Mutations in a helical minibinder against a bacterial PilZ domain

The binder covers a surface of a bacterial PilZ domain-containing protein made of β-strands and their adjoining loops. It is a 92-residue minibinder, and its second and third helices lie against this surface. All structures and binding outcomes described here are computed predictions, and none has been measured.

Target sequence: MKEERRFPRASINTQYCLIGDRGGARGKAKNISPVGVFVHTGESMHVGDRVQINVHLPQYHGSVVSRAEVVWICPKHESCGDQGVGLKWIELSRSDVFRLDNFVRHYQEA

Starting binder sequence: MSEEKRKIVLKIKYEIEKKYVKKVRKIINSKDVPKKFAKLLSDMQNEIEKLAKKNNLSEDIYDDVMEDVVAKVLKEYQKLIKEKLEKKKKKQ

In silico complex, binder last:
């Protein structure tokens, strides 16, 4: 059963950072919800990988900092150059869940 | 953007980048570096938000300032981690 559409997602194009022991990476987050985030990345990742991620929210909604787990990988597009990775939040704080829910409900692309 | 707002934006970028690049250098050889950097980055983002609101920056300008500063500070982090790992290889 697929449940990834139970929570609305906001389409964004803001920066994220992955932070790790061997360095970090940045790229663009493409959509976000209280359950996870979809990002474009040049990093090699595998389903089940756990990362520390920081996602900037547009329009003065702050940032989300959380552990996250890779739950699926979208293959690299030749036209876009980067693969897509779906991440599920791990232990997102209650205040961050509330902020994300509020953001998604009221966010409109400019 | 007015000339006054442009000067404010440049000042924020310069001051915050300088401050936090120094902070990254202070933590790079400590324990739990990724955790400390994540906290440092969050502190920086909160400070940028406060400055942007104080100076009534538009949402677009605020987002641009945030993206630019985070990219610069992350680049310093990446550089220092690479140098640290290269030093470990030479000692082996």
């Amino acid at each position: 059963m697929k449940e990834e559409r139970r929570f609305p997602r906001a389409s964004i194009n803001t920066q994220y950072c992955l932070i790790g022991d061997r360095g970090g990476a940045r790229g663009k987050a493409k959509n976000i919800s209280p359950v996870g985030v979809f990002v474009h990345t040049g990093e090699s990742m595998h389903v089940g990988d756990r990362v520390q991620i920081n996602v900037h929210l547009p329009q003065y909604h702050g940032s989300v900092v959380s552990r996250a787990e890779v739950v699926w990988i979208c293959p690299k597009h030749e036209s876009c150059g980067d693969q897509g990775v779906g991440l599920k939040w791990i232990e997102l704080s209650r205040s961050d869940v509330f902020r994300l829910d509020n953001f998604v409900r009221h966010y409109q692309e400019a | 953007m007015s000339e006054e707002k442009r000067k404010i934006v440049l000042k924020i970028k310069y001051e915050i980048e300088k401050k936090y690049v120094k902070k990254v250098r202070k933590i790079i050889n400590s324990k739990d570096v990724p955790k400390k950097f994540a906290k440092l980055l969050s502190d920086m983002q909160n400070e940028i938000e406060k400055l942007a609101k104080k100076n009534n920056l538009s949402e677009d300008i605020y987002d641009d300032v945030m993206e630019d500063v985070v990219a610069k500070v992350l680049k310093e982090y990446q550089k220092l981690i690479k140098e640290k790992l290269e030093k470990k290889k030479k000692k082996q």

Mutations are always in the binder, and target residues are identified as such. Each mutant is built on and compared with the baseline, the best design up to that point, which is initially the starting binder.

The first mutant is P34M/E67D/L85D. P34, in helix 2, rests on target G20 and D21. In helix 3, E67 lies against target Q15 and forms a salt bridge with target K28, while L85 grazes target R22. Predicted binding is much weaker. M34 retains only target G20, D85 makes no lasting contact, and D67 loses the salt bridge, probably because aspartate is a methylene shorter. The cost cannot be assigned to any one mutation.

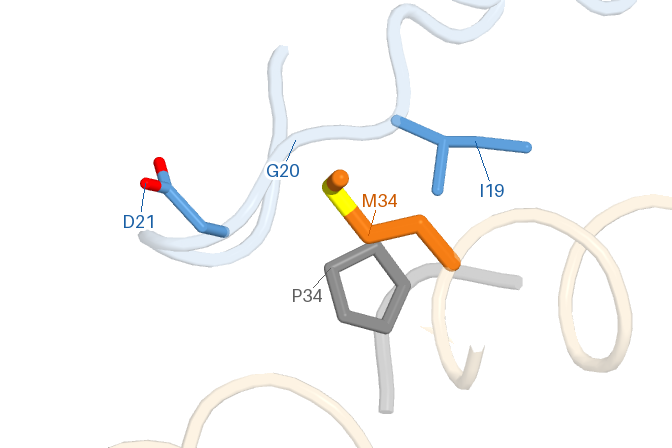
P34M beside target I19, G20 and D21, with the old side chain in gray, the new one in orange and target residues in blue. These views use one predicted model apiece and draw its polar contacts as dashes; a bond that most other predictions lack is treated as absent in the text.

L74K replaces a helix 3 leucine that sits on target C17, A25 and R26. The result is a large predicted loss, and the mutant cannot be placed reliably on the target. A lysine here would presumably bury its charge against small nonpolar side chains and next to an arginine, a setting far better suited to leucine.

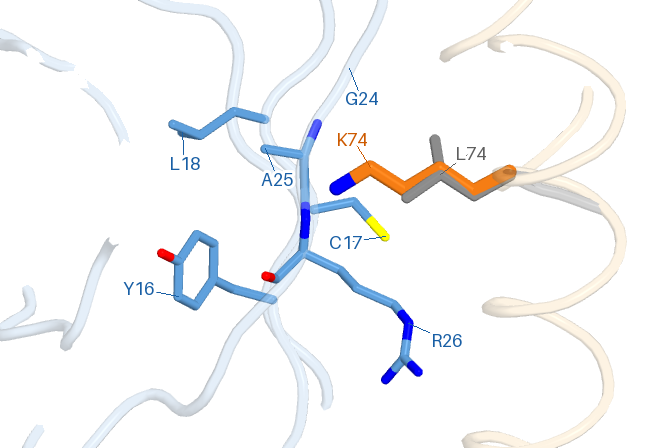
L74K laid onto the baseline pose, near target C17, A25 and R26.

Y77F/I81A/L85I alters the far end of helix 3. Y77 hydrogen-bonds to the backbone of target G20 and touches target G23, I81 covers target R22 and G23, and L85 just reaches that arginine. The mutant comes out behind in the prediction. F77 keeps its contact with target G23 but has no hydroxyl for the hydrogen bond, and A81 only skims the loop. Closer contact between I85 and target R22 apparently does not compensate.

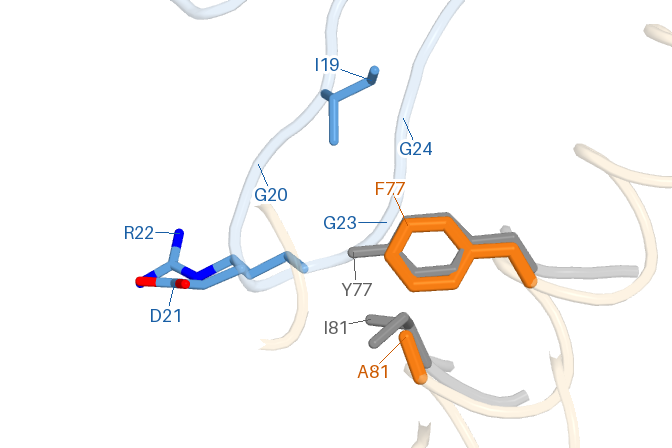
Y77F and I81A against target residues I19 to G24.

In F37M/M66S/Y77R, the residues replaced are F37 on target I19, M66 on target H56, and Y77 at the target's G20 loop. The combination is predicted to destabilize the complex. M37 still meets target I19, S66 hydrogen-bonds to target Q15, and R77 bonds to the backbone of target G20, D21 and G23. Elsewhere, A52 and Y62 leave target Y60, and Q45 loses its bond to target S63. The new polar contacts may not repay these losses and the removal of two aromatic rings.

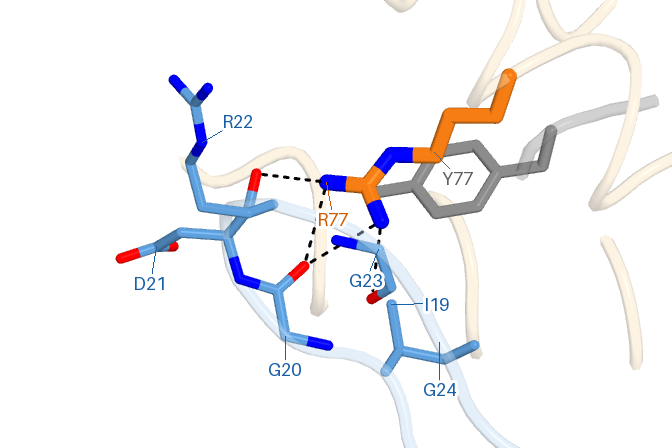
Y77R with target G20, D21, G23 and their neighbors.

L85E changes only the leucine that brushes target R22. Predicted binding is essentially unchanged, and the baseline is retained. E85 lightly contacts target D21 and R22, and E67 picks up a salt bridge with target R26. Position 85 seems too peripheral for this added charge to matter.

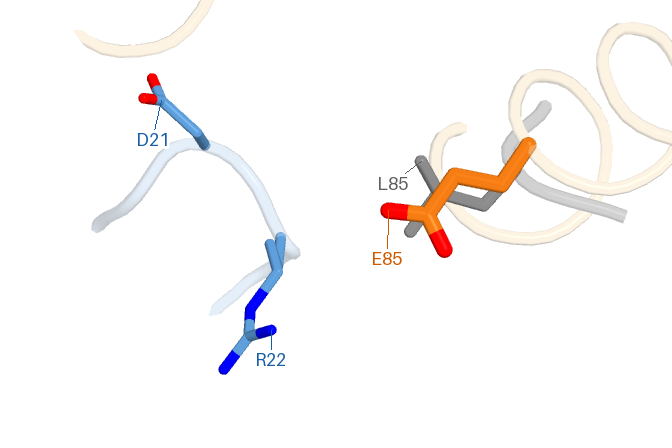
L85E near target D21 and R22.

P34A/Q45Y/E67S replaces the proline on target G20 and D21, a helix 2 glutamine that hydrogen-bonds to target N54 and S63, and the glutamate paired with target K28. Predicted binding is weaker. Y45 lies against the glutamine's former partners without bonding to them, while A34 and S67 make only glancing contacts. Giving up both the hydrogen bonds and the salt bridge is a plausible cause.

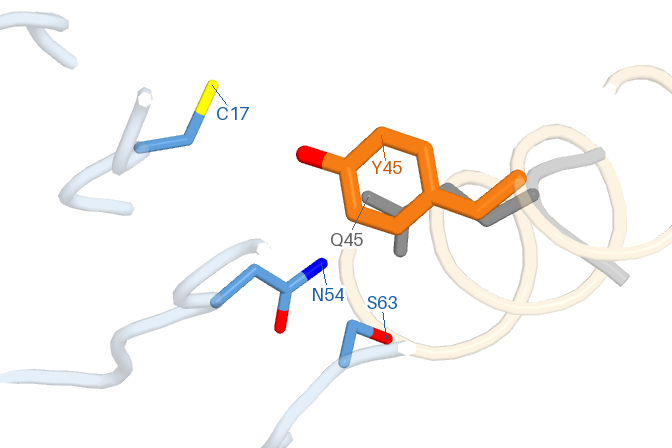
Q45Y with target C17, N54 and S63.

V70T/K75D lies in the middle of helix 3, where V70 contacts target Q15 and K75 has no consistent partner. The pair gives a predicted gain and becomes the baseline. D75 forms a salt bridge with target R26, T70 lightly touches target Q15 and C17, and E67 gains backbone hydrogen bonding with target Q15. Reversing a positive charge near an arginine is an attractive explanation, although neither mutation is tested alone.

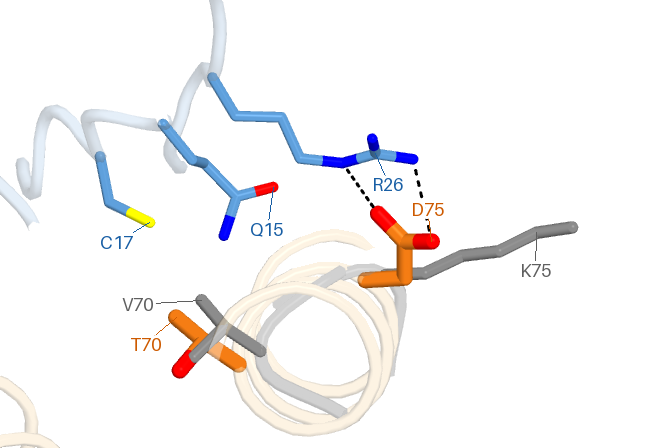
V70T and K75D with target Q15, C17 and R26.

P34Y/Q45H puts aromatic rings in place of the proline at target G20 and D21 and the glutamine bonded to target N54 and S63. The prediction puts this mutant far behind, with no dependable binding arrangement. Tyrosine may crowd the loop, or histidine may fail to reproduce the glutamine's hydrogen bonds, but there are no contacts from which to judge.

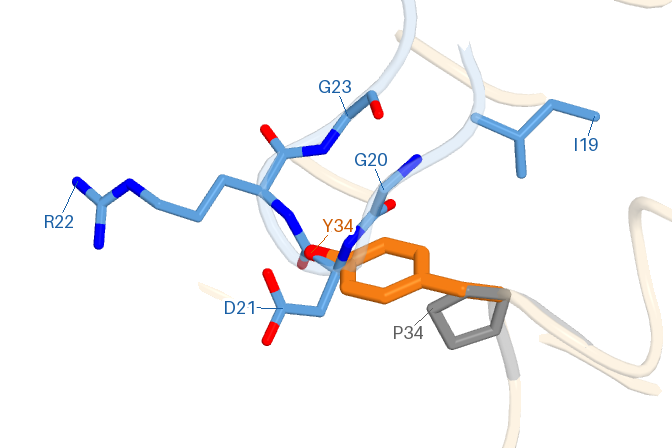
P34Y superimposed on the baseline pose, beside target residues I19 to G23.

E49M/I81E affects opposite ends of the interface. E49 has marginal contact with target Y60 and G62, and I81 lies over target R22 and G23. The outcome is a predicted loss. M49 settles against target Y60, but E81 disengages and neighboring Y77 loses its hold on target G20 and G23. This suggests that nonpolar bulk at position 81 helps seat the end of helix 3.

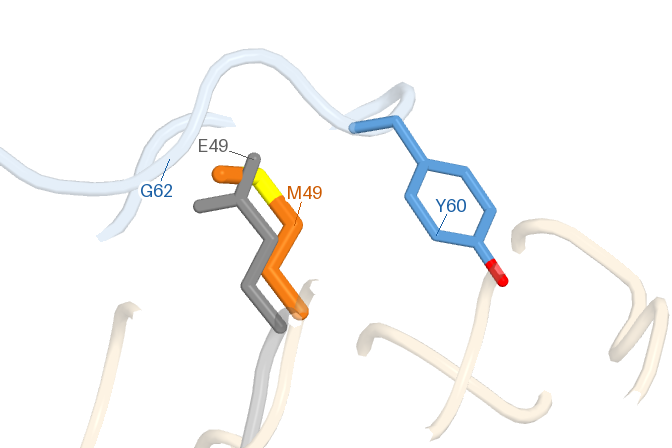
E49M near target Y60 and G62.

R25K/D63E/M66A combines a helix 1 position that has no regular target contact with two in helix 3. D63 hydrogen-bonds to target H56 and touches target P58, and M66 leans on the same histidine. Predicted binding is weaker. K25 remains unengaged, E63 keeps the hydrogen bond, and A66 only grazes target Q15. A52 loses its contacts with target Y60, but which mutation is responsible is unclear.

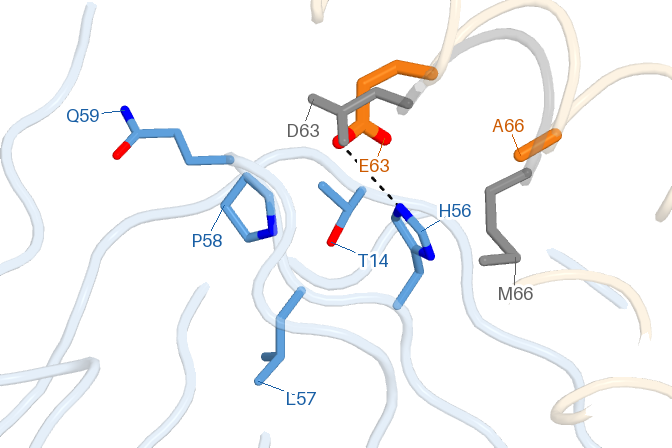
D63E and M66A with target T14 and residues H56 to Q59.

A38L enlarges a helix 2 alanine that faces target Q52. It is predicted to destabilize the complex. L38 reaches target I19 and V65 as well as Q52, so the contacts do not explain the loss. One possibility is that the larger side chain fits awkwardly with the helix in this position.

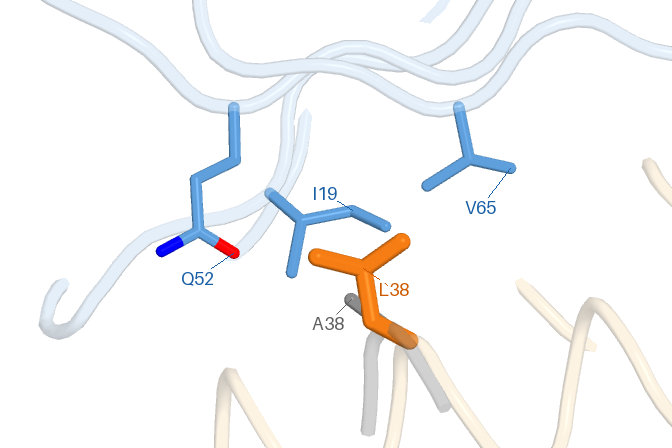
A38L among target I19, Q52 and V65.

L41K/S58M/A71N replaces L41, lightly touching target I19 and N54, the loop residue S58, at the fringe of target Y60, and A71, which rests on target R26. Predicted binding is much weaker, and the model finds no convincing placement. A charge at position 41, facing the partly nonpolar strand surface, is a reasonable suspect, though the other mutations may contribute.

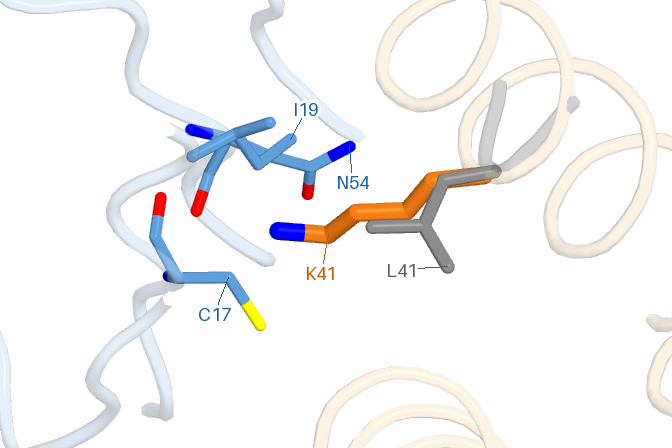
L41K overlaid on the baseline pose, with target C17, I19 and N54.

D63E, now alone, lengthens the aspartate that bonds to target H56 and touches target P58. The prediction is about level with the baseline, which stays in place. E63 preserves the hydrogen bond and lies against the histidine, while nearby contacts are both gained and lost. Either length of acidic side chain appears to be tolerated.

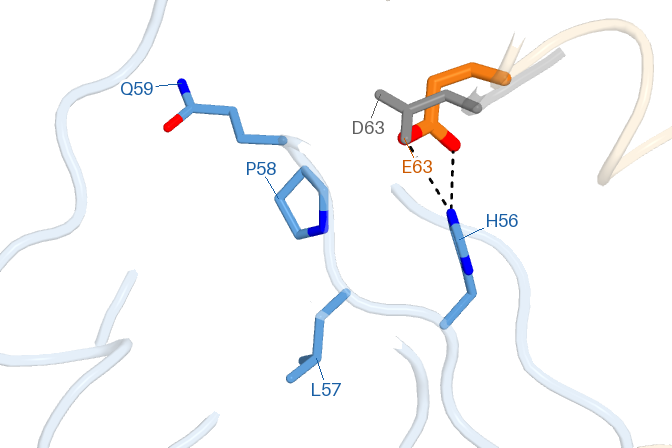
D63E beside target H56, L57, P58 and Q59.

M66A, also alone, trims the methionine that leans on target H56. Predicted binding is stronger, and the mutation is carried forward. A66 hardly reaches the histidine, E49 closes onto target Y60, and E67 loses its salt bridge with target K28. The contacts offer no clear reason, though removing a long side chain may let the helix settle. Since neither D63E nor M66A is harmful singly, the predicted loss with R25K/D63E/M66A points to R25K or to an interaction among the mutations.

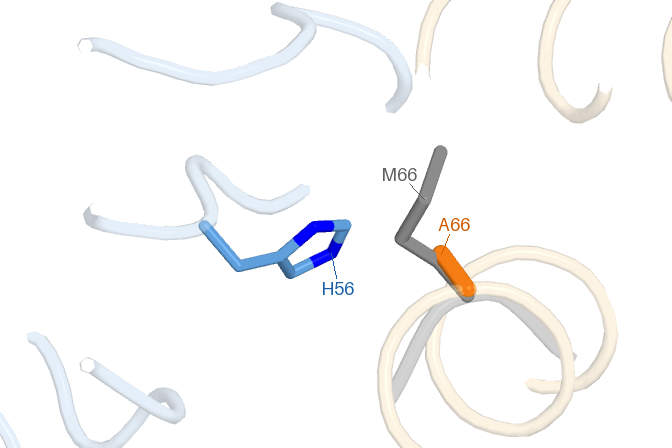
M66A next to target H56.

K53V/Y77M replaces a helix 2 lysine lying along target Y60 and the tyrosine that contacts target I19 and G23 and bonds to the backbone of target G20. A large predicted loss follows, and the binding geometry becomes uncertain. Valine is short and a poor helix former, and methionine lacks both ring and hydroxyl, so both ends of the interface may loosen together.

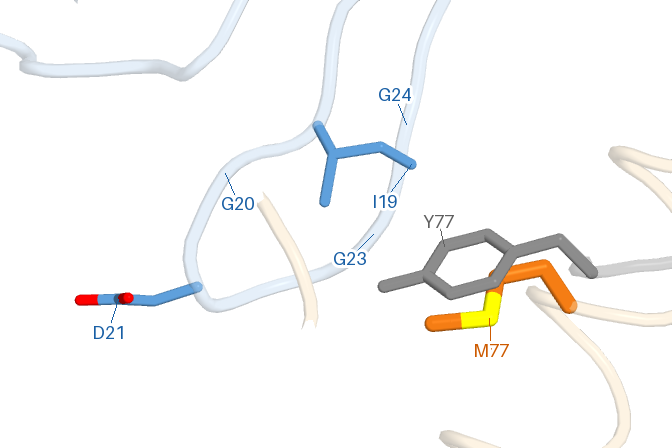
Y77M placed on the baseline pose, near target I19, G20 and G23.

A38L/Q45Y/D63N changes the alanine facing target Q52, the glutamine bonded to target N54 and S63, and the aspartate bonded to target H56. It is predicted to stabilize the complex and becomes the baseline. The binder shifts, and L38 now nestles among target C17, I19, Q52, I53, N54 and V65, with a backbone hydrogen bond to that asparagine. Y45 bonds to target Q15 and lies on target H56 and S63, S42 takes over bonding to target N54, and N63 largely releases the histidine. A38L alone and Q45Y in another combination both came out behind in the prediction, so their value probably depends on the shifted pose and the accompanying mutations.

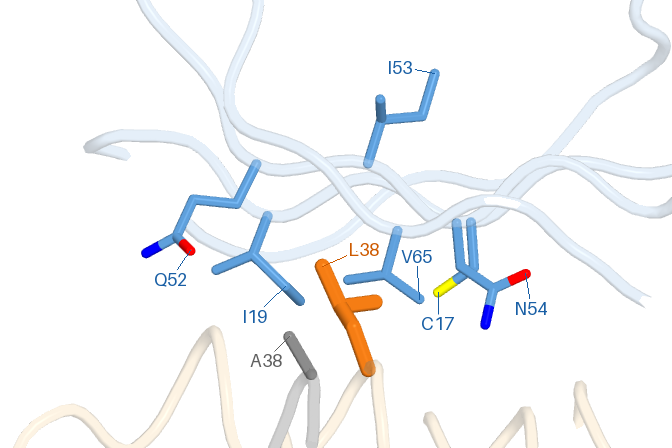
A38L with target C17, I19, Q52, I53, N54 and V65.

P34M/L57I replaces the proline, which now rests on target I19, and a loop leucine just touching target Y60. The mutant comes out behind in the prediction. Both new residues keep those contacts, and A66 adds a backbone hydrogen bond to target Q15, so the contacts leave the loss unexplained. Altered backbone preferences at either position could be involved.

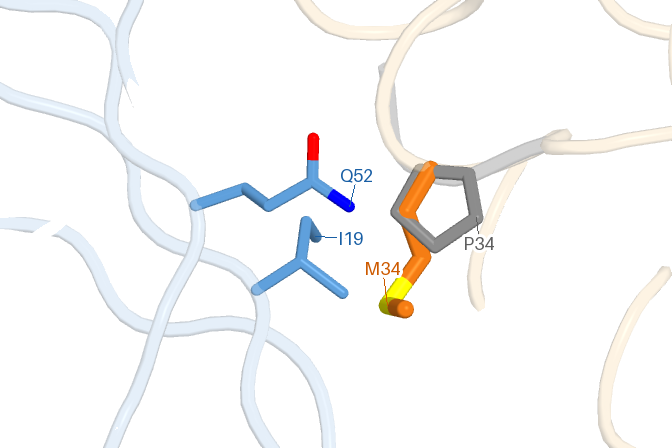
P34M near target I19 and Q52.

The best design is therefore the starting binder with A38L/Q45Y/D63N/M66A/V70T/K75D. Its predicted binding is much stronger than at the start, and its interface is modelled with confidence.

Final binder sequence: MSEEKRKIVLKIKYEIEKKYVKKVRKIINSKDVPKKFLKLLSDMYNEIEKLAKKNNLSEDIYNDVAEDVTAKVLDEYQKLIKEKLEKKKKKQ

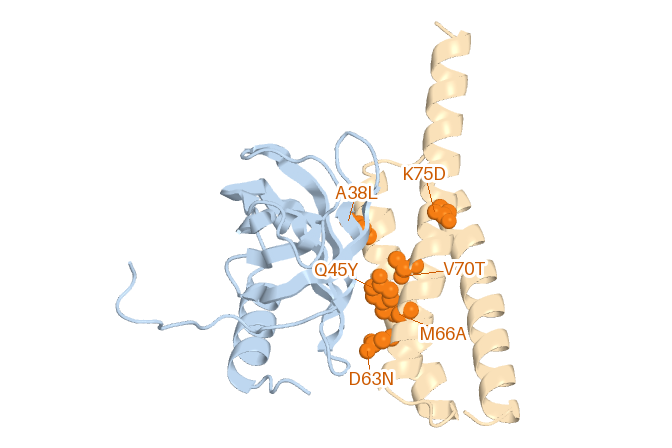
The final complex, with the target in pale blue, the binder in pale orange and side chains that differ from the start as orange spheres.

The predictions favor a nonpolar center over target C17 and I19, supplied by binder F37, L38, L41 and L74 and flanked by P34 and Y77. Leucine at 38 is favored only in the shifted pose, alongside Y45 and N63. Around this center, they favor side chains able to hydrogen-bond: S42 to target N54 and S63, Y45 and T70 to target Q15, Y62 to target H56, and Q78 to the backbone of target G24. Binder E49, K53, E59 and Y62 surround target Y60, and E67 again pairs with target K28. Alanine is preferred to methionine at 66. Aspartate at 75, near target R26, is favored together with T70, although its salt bridge is not among the final design's main contacts.

The clearest thing to avoid, on these predictions, is lysine at 74, and possibly at 41. Every mutant that replaces P34, E67, Y77 or I81 also has weaker predicted binding, but none of these replacements is made alone, so they are grounds for caution rather than firm rules.